Researcher: The target is bacterial 6-carboxy-5,6,7,8-tetrahydropterin synthase.

Its sequence is: MPKMRIYKEFKFDSAHWLPNVPPTHKCSNMHGHTYIIEIHVEDELDPAFGWVLDYNDLRKTVEPLVDQLDHKVLNEIAGLENPTAEHIALWFWNKIKPELPQLAQVVVKENPTNVCIYSGE

The starting minibinder is: HSEREREVFIYLMRTLLAAGEYDRAYEVGKDYLRRNENLSEEEVNLLLNVAMGYKAEGDKKKYREAFDAFILQSVRLIEQQDLEAYRRNQ

Predicted structure:
Amino acid sequence: MPKMRIYKEFKFDSAHWLPNVPPTHKCSNMHGHTYIIEIHVEDELDPAFGWVLDYNDLRKTVEPLVDQLDHKVLNEIAGLENPTAEHIALWFWNKIKPELPQLAQVVVKENPTNVCIYSGE
Amino acid sequence: HSEREREVFIYLMRTLLAAGEYDRAYEVGKDYLRRNENLSEEEVNLLLNVAMGYKAEGDKKKYREAFDAFILQSVRLIEQQDLEAYRRNQ
Repeated sequence: MPKMRIYKEFKFDSAHWLPNVPPTHKCSNMHGHTYIIEIHVEDELDPAFGWVLDYNDLRKTVEPLVDQLDHKVLNEIAGLENPTAEHIALWFWNKIKPELPQLAQVVVKENPTNVCIYSGE
Repeated sequence: HSEREREVFIYLMRTLLAAGEYDRAYEVGKDYLRRNENLSEEEVNLLLNVAMGYKAEGDKKKYREAFDAFILQSVRLIEQQDLEAYRRNQ
């Protein structure tokens, strides 16, 4: 059976600041982003259904996590006290991977040009 | 040009927010946004403080509205900063 990758995109609006940068750094102050994330899963096709995973199951796993971040100050969320794009990617990875072992990649876009990609190393 | 208007806005917003007058602060912020397109970091953060005030009162609808206004302005500010950085590197 061929191995294929699928993904869904999710969007949330959050405020944050980066506590460990120097006070002269732009990110030391509270600011907001419209985050776009991609949740990638990869596996051989299911022989009965012909898919990698039902997109609805992907949505049902990820959407509650997105809701935890949406319209929030990320620094107030456990595990995101230093909310870099990298730590946000890890936060999603660590919460999704146990539910979806097929998780292959998390992409976090804090804007069109600043993108973090984590593949589980 | 708008330095005096900015100073008045900041003072008024801080005063209203400290007094817990979030509806008035929100209206002042909306009025300011109609006349001013390029807000400073301080001004954008005052919009967030309006949203945080509504959150503390449990007003979910006003929280979401004020937070959306903050996000729009924060994204615009970052885009302007990125565009200015790009132009300097041309």

Modeller: All structures and binding changes here are computed predictions, with no measurement to confirm them.

Researcher: In the first trial, is A56K an improvement or a regression over the starting binder?

Modeller: Neither; it is predicted to perform on par. Binder position 56 lies in helix 3, and neither alanine nor the longer, positively charged lysine keeps a steady contact with the target. The starting design remains the baseline, the best so far and the one each new variant is made from.

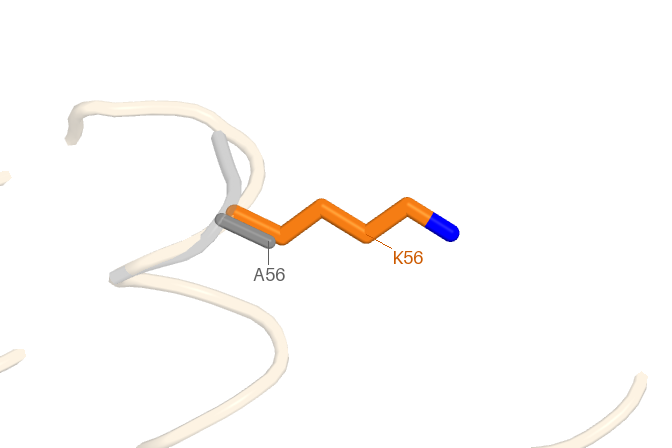
The binder's A56K substitution, with the old side chain gray and the new one orange; target residues, blue in close-ups, are too distant to be drawn here. Here and below, any dashes link polar atoms that lie close in one sampled model; the discussion ignores those that don't recur across predictions.

Researcher: For binding to the target, is M52V an upgrade or a downgrade?

Modeller: A large predicted downgrade. The binder's M52, in helix 3, rests against target V73, and with valine there is no reliable bound arrangement. Both side chains are hydrophobic, but valine is shorter and branches near the backbone, so it may be unable to reach across. M52 stays.

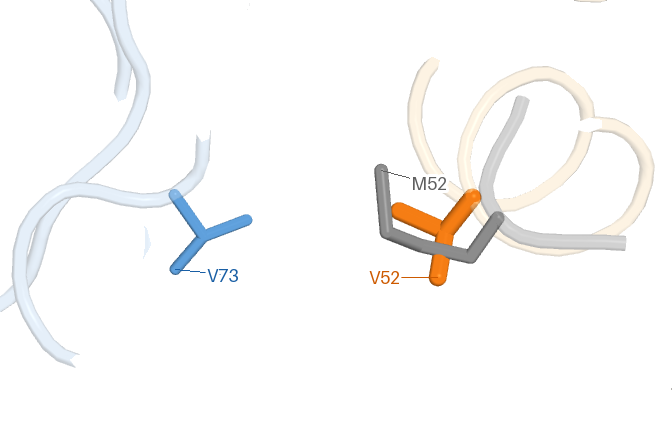
M52V beside target V73, with the variant laid onto the baseline's pose.

Researcher: Does I78E turn this into a better or a worse binder?

Modeller: A better binder, by prediction. In binder helix 4, I78 only grazes target H31, G32, H33 and N111. Glutamate forms hydrogen bonds to target H33 and N111, and elsewhere the binder's R64 gains one to target H71. A carboxylate seems to suit this polar patch better than a hydrocarbon does, even with the negative charge of target E110 nearby. I78E joins the baseline.

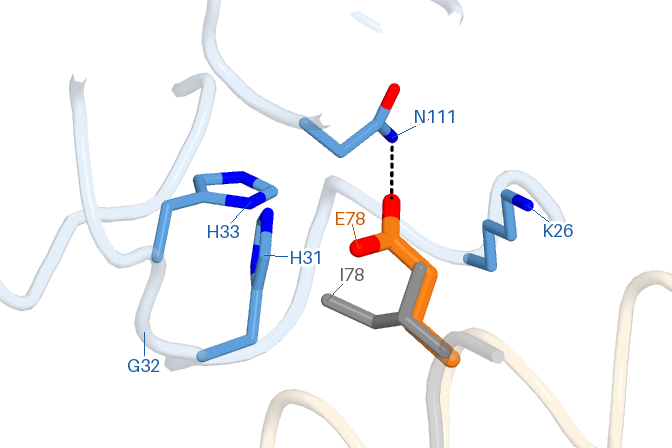
I78E with target K26, H31, G32, H33 and N111.

Researcher: Does F67T favour binding or disfavour it?

Modeller: It is predicted to disfavour it strongly. The binder's F67, in helix 4, lies against target D13, S14, A15 and H71, whereas the threonine variant cannot be placed on the target with confidence. A small, polar side chain probably leaves bare much of the surface that the aromatic ring covers. F67 is kept.

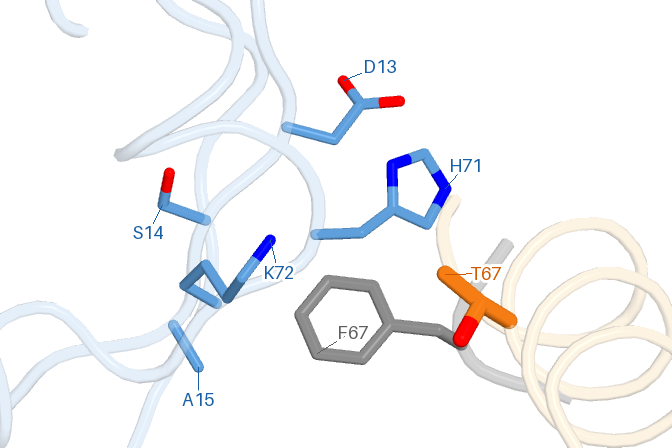
F67T laid onto the baseline's pose, with target D13, S14, A15, H71 and K72.

Researcher: Would you classify K55A as affinity-enhancing, affinity-reducing or neutral?

Modeller: Neutral, as modelled. The binder's K55, in helix 3, forms a salt bridge with target E76 in the starting design, but only brushes it in the current baseline. Alanine has no lasting target contact, while binder Y63 gains packing against target H71. The lysine's charge pairing appears to be dispensable, and the baseline is unchanged.

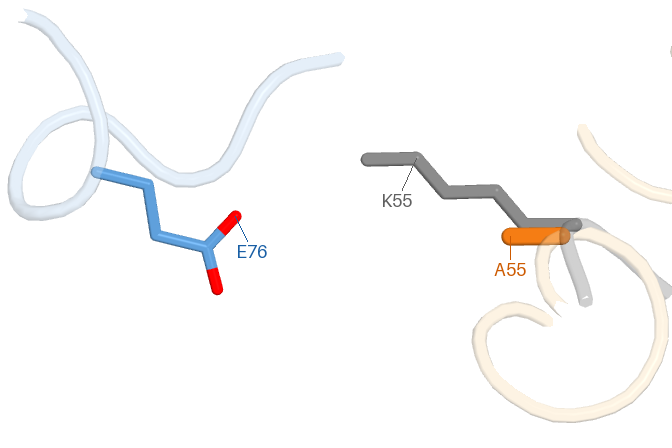
K55A near target E76.

Researcher: If A56E goes into the binder, is the complex more or less stable?

Modeller: It is expected to be about equally stable. Like alanine, glutamate at this helix 3 position finds no consistent partner on the target. Both a positive and a negative side chain make little difference here, which fits a position outside the interface. The baseline keeps A56.

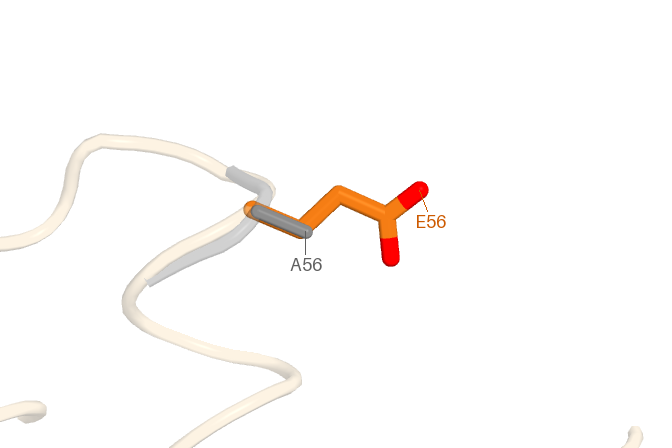
A56E, with no target residue near enough to be drawn.

Researcher: In terms of binding, is R64L an improvement or a regression over the baseline?

Modeller: Neither; the prediction puts them level. The binder's R64, in helix 4, makes a salt bridge with target D70, and both hydrogen-bonds to and leans against target H71. Leucine retains only the packing against that histidine. The polar links may add little overall, perhaps because water competes for the same groups. R64 stays.

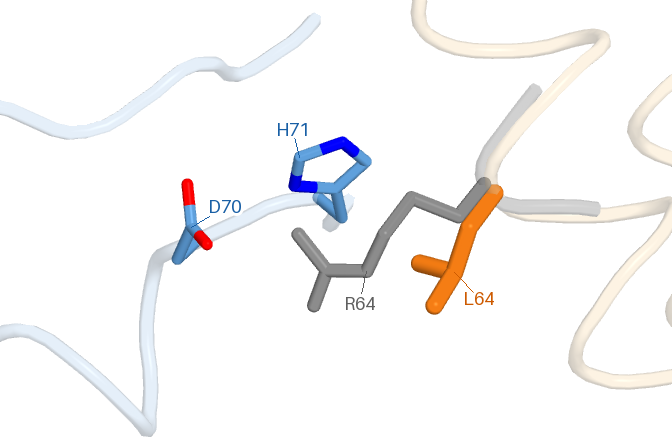
R64L with target D70 and H71.

Researcher: Is I71L an upgrade or a downgrade for binding?

Modeller: A steep downgrade in the predictions. The binder's I71, in helix 4, nestles against target D13, S14, G32 and H33, and the leucine variant has no dependable binding mode. Leucine matches isoleucine in size and is similarly hydrophobic, but it branches one carbon farther out. That suggests this site is sensitive to shape, however conservative the substitution looks. I71 is retained.

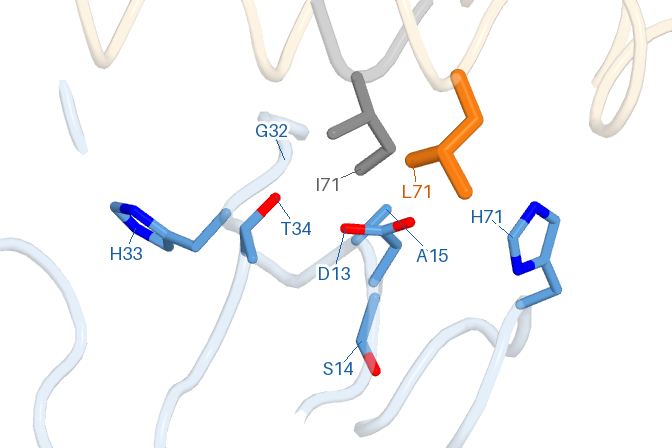
I71L among target D13, S14, A15, G32, H33, T34 and H71.

Researcher: Does Y63Q/S74Y make a better or a worse binder?

Modeller: A far worse binder, as computed. Both positions are in binder helix 4. Y63 hydrogen-bonds to the backbone of target H71, while S74 sits against target G32 and hydrogen-bonds to its backbone. The variant's placement is too uncertain to show new contacts. Tyrosine may be too bulky for the serine's space, and glutamine may lose the other backbone bond, but this trial cannot separate those effects. Neither substitution is kept.

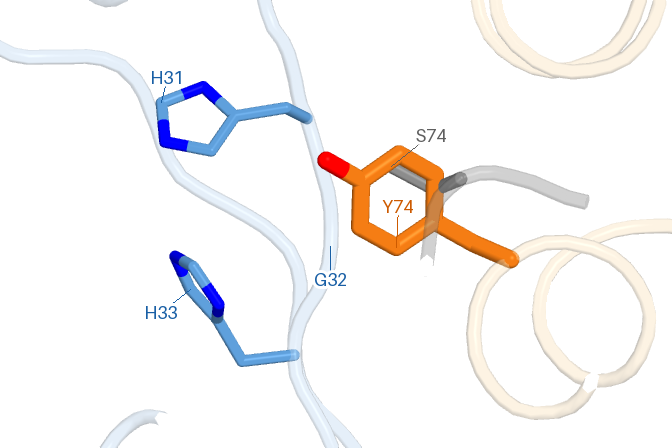
S74Y with target H31, G32 and H33.

Researcher: Does S74Q on its own favour binding or disfavour it?

Modeller: It strongly disfavours predicted binding. The binder adopts a different pose, in which glutamine lies against target D13, G32 and H33 without the serine's hydrogen bond to the G32 backbone. Glycine has no side chain to hold a partner at a distance, so a small serine can approach its backbone closely. The longer glutamine plausibly prevents that approach. S74 remains.

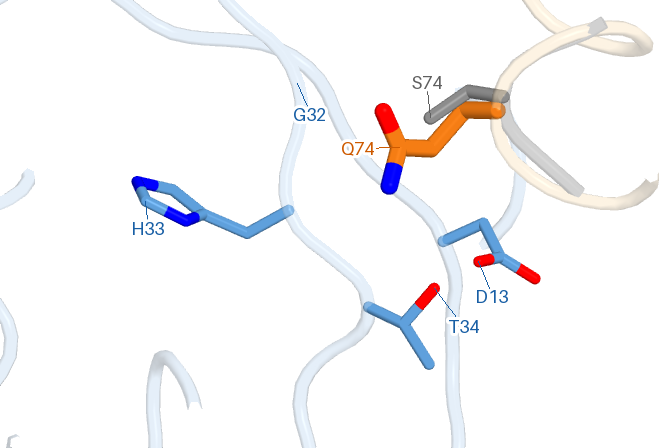
S74Q with target D13, G32, H33 and T34, the old binder laid onto the new pose.

Researcher: Is L48Y/I71K affinity-enhancing, affinity-reducing or neutral?

Modeller: Affinity-reducing, by a wide predicted margin. The binder's L48, in helix 3, contacts target M30, and its I71 fits against target D13, S14, G32 and H33. With both replaced, no convincing complex emerges. Putting a charged lysine into the isoleucine's close fit is a likely cause, given that even leucine does poorly there, but the tyrosine's share is unknown. The baseline stands.

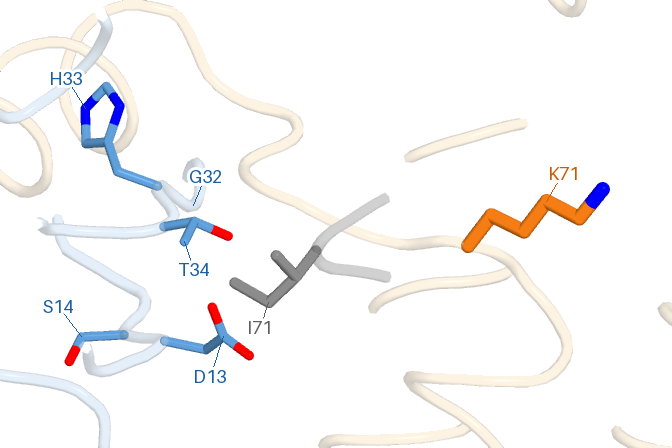
I71K laid onto the baseline's pose, with target D13, S14, G32, H33 and T34.

Researcher: With V75T in the binder, is the complex more or less stable?

Modeller: Less stable, according to the prediction. In this baseline, the binder's V75 in helix 4 lightly touches target G32, H33 and T34. Threonine skims just G32 and T34, and the binder's I71 loses its packing against target S14. Threonine has nearly the shape of valine, with a hydroxyl replacing a methyl, so the added polarity may unsettle the neighbouring packing. V75 stays.

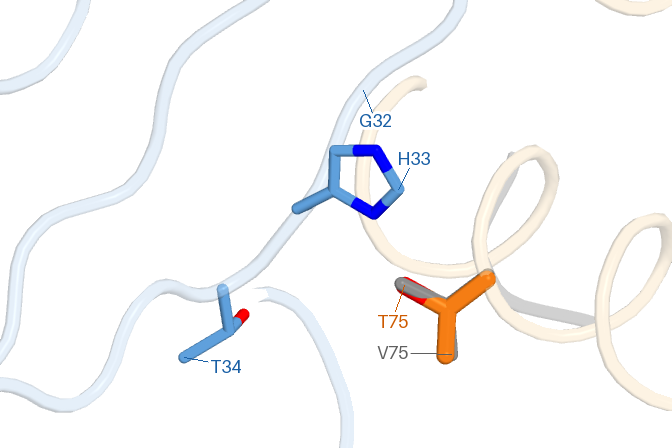
V75T beside target G32, H33 and T34.

Researcher: Is I71M/S74T an improvement or a regression?

Modeller: A large computed regression. In the baseline, these binder residues sit about a turn apart on helix 4 and both meet target G32, with I71 also covering target D13, S14 and H33. The variant yields no trustworthy pose. Methionine lacks the branching of isoleucine, and threonine adds a methyl where serine bonds to the target backbone. Either or both could spoil the fit, and neither is carried forward.

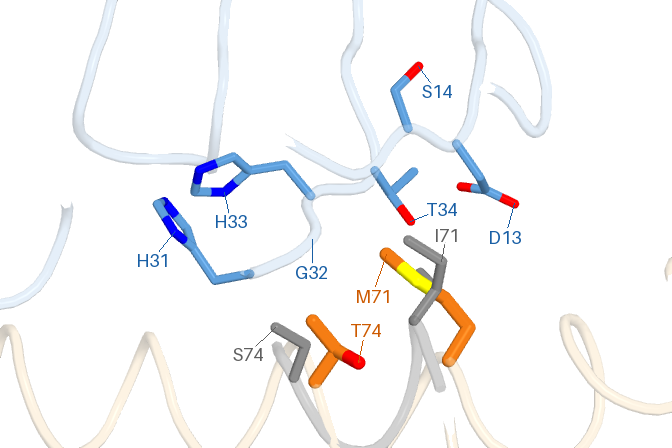
I71M/S74T laid onto the baseline's pose, with target D13, S14, H31, G32, H33 and T34.

Researcher: And is I71T alone an upgrade or a downgrade?

Modeller: A large downgrade in modelled binding. Threonine still contacts target D13 but loses the isoleucine's packing against target S14, G32 and H33. The hydrogen bond from binder R64 to target H71 also disappears. Threonine branches at the same carbon as isoleucine but is smaller and polar. Taken with I71L, this suggests the site needs hydrophobic bulk as well as a particular shape. The baseline keeps I71.

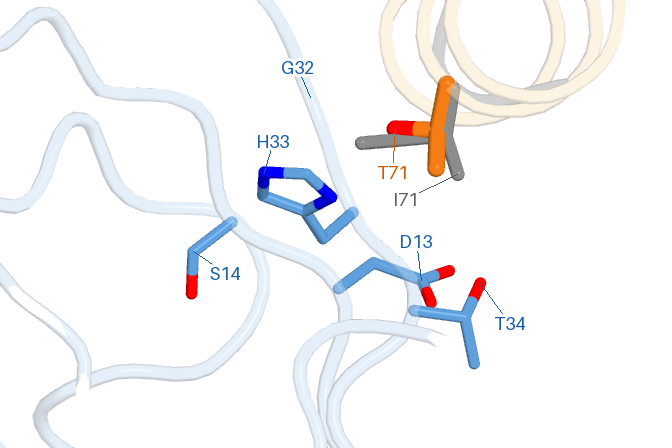
I71T with target D13, S14, G32, H33 and T34.

Researcher: Does L48F give a better or a worse binder?

Modeller: A better one, the prediction says. Leucine at this helix 3 position reaches only target M30, whereas phenylalanine keeps that contact and extends to target A15 and V73. The broader ring appears to cover this hydrophobic patch more fully, and the variant comes out ahead although binder R64 loses its hydrogen bond to target H71. L48F joins I78E in the baseline.

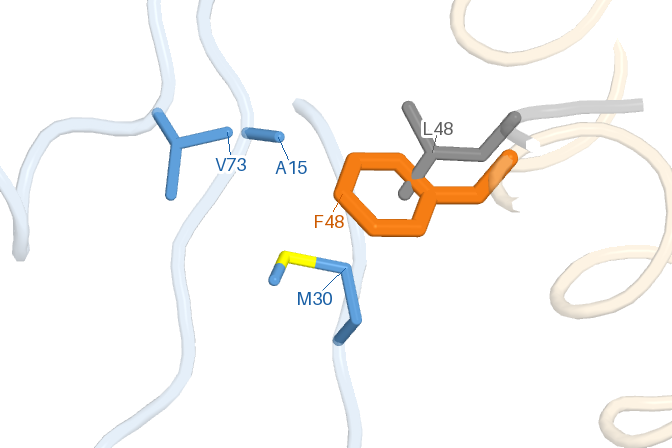
L48F with target A15, M30 and V73.

Researcher: Does K55R/D82E favour binding or disfavour it?

Modeller: It is predicted to favour it. In helix 3 of the current baseline, K55 forms a salt bridge with target E76, and arginine preserves it. In helix 4, binder D82 has a salt bridge with target K26, which glutamate gives up for glancing contact with target N111 and T113. These contacts do not explain the gain, and neither substitution can be credited alone. Both are carried forward.

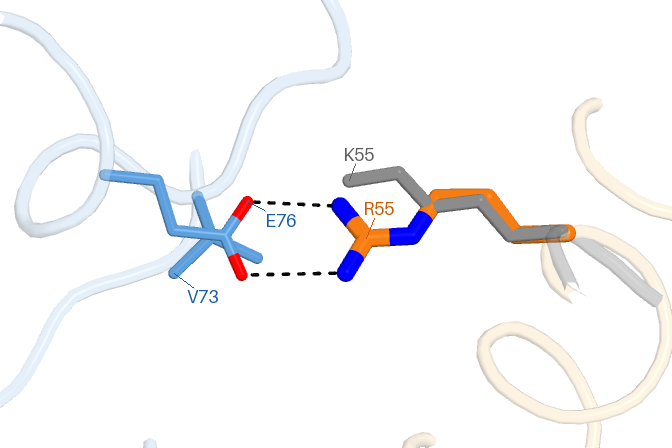
K55R with target V73 and E76.

Researcher: Which design is best overall?

Modeller: The one carrying L48F/K55R/I78E/D82E. It ranks far above the starting design in predicted binding, and its interface is modelled with confidence.

Its sequence is: HSEREREVFIYLMRTLLAAGEYDRAYEVGKDYLRRNENLSEEEVNLLFNVAMGYRAEGDKKKYREAFDAFILQSVRLEEQQELEAYRRNQ

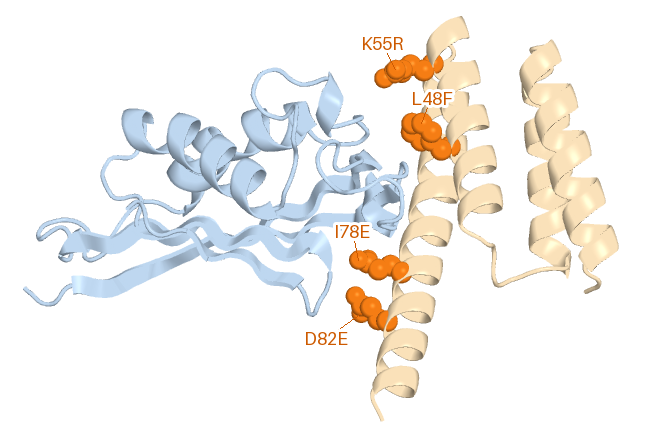
The whole final complex, with the target pale blue, the binder pale orange and the L48F/K55R/I78E/D82E side chains as orange spheres.

Researcher: What does this target want from a binder?

Modeller: The predictions favour a helix 4 that fits closely against the target's strands at D13 to A15 and H31 to H33. On the binder, that means a broad aromatic ring at 67, isoleucine at 71, a small serine at 74 to bond with the backbone of target G32, and nonpolar valine at 75. Glutamate does better than isoleucine at 78, and in the final design it retains its hydrogen bond to target N111. Binder Y63, D68 and F70 also make contact, though no trial isolates their value.

On helix 3, the predictions favour hydrophobic side chains with enough reach: phenylalanine at 48 for target A15, M30 and V73, and methionine at 52 for target V73. Binder R55 and E82 are supported only as a pair. Binder position 56 tolerates either charge, and losing the polar contacts of K55 or R64 costs little.

The substitutions to avoid are those that shrink binder residues 52 or 67, reshape 71, put a long side chain at 74, or add polarity at 71 or 75. Where the fit is close, even a change as small as isoleucine to leucine can sharply lower predicted binding.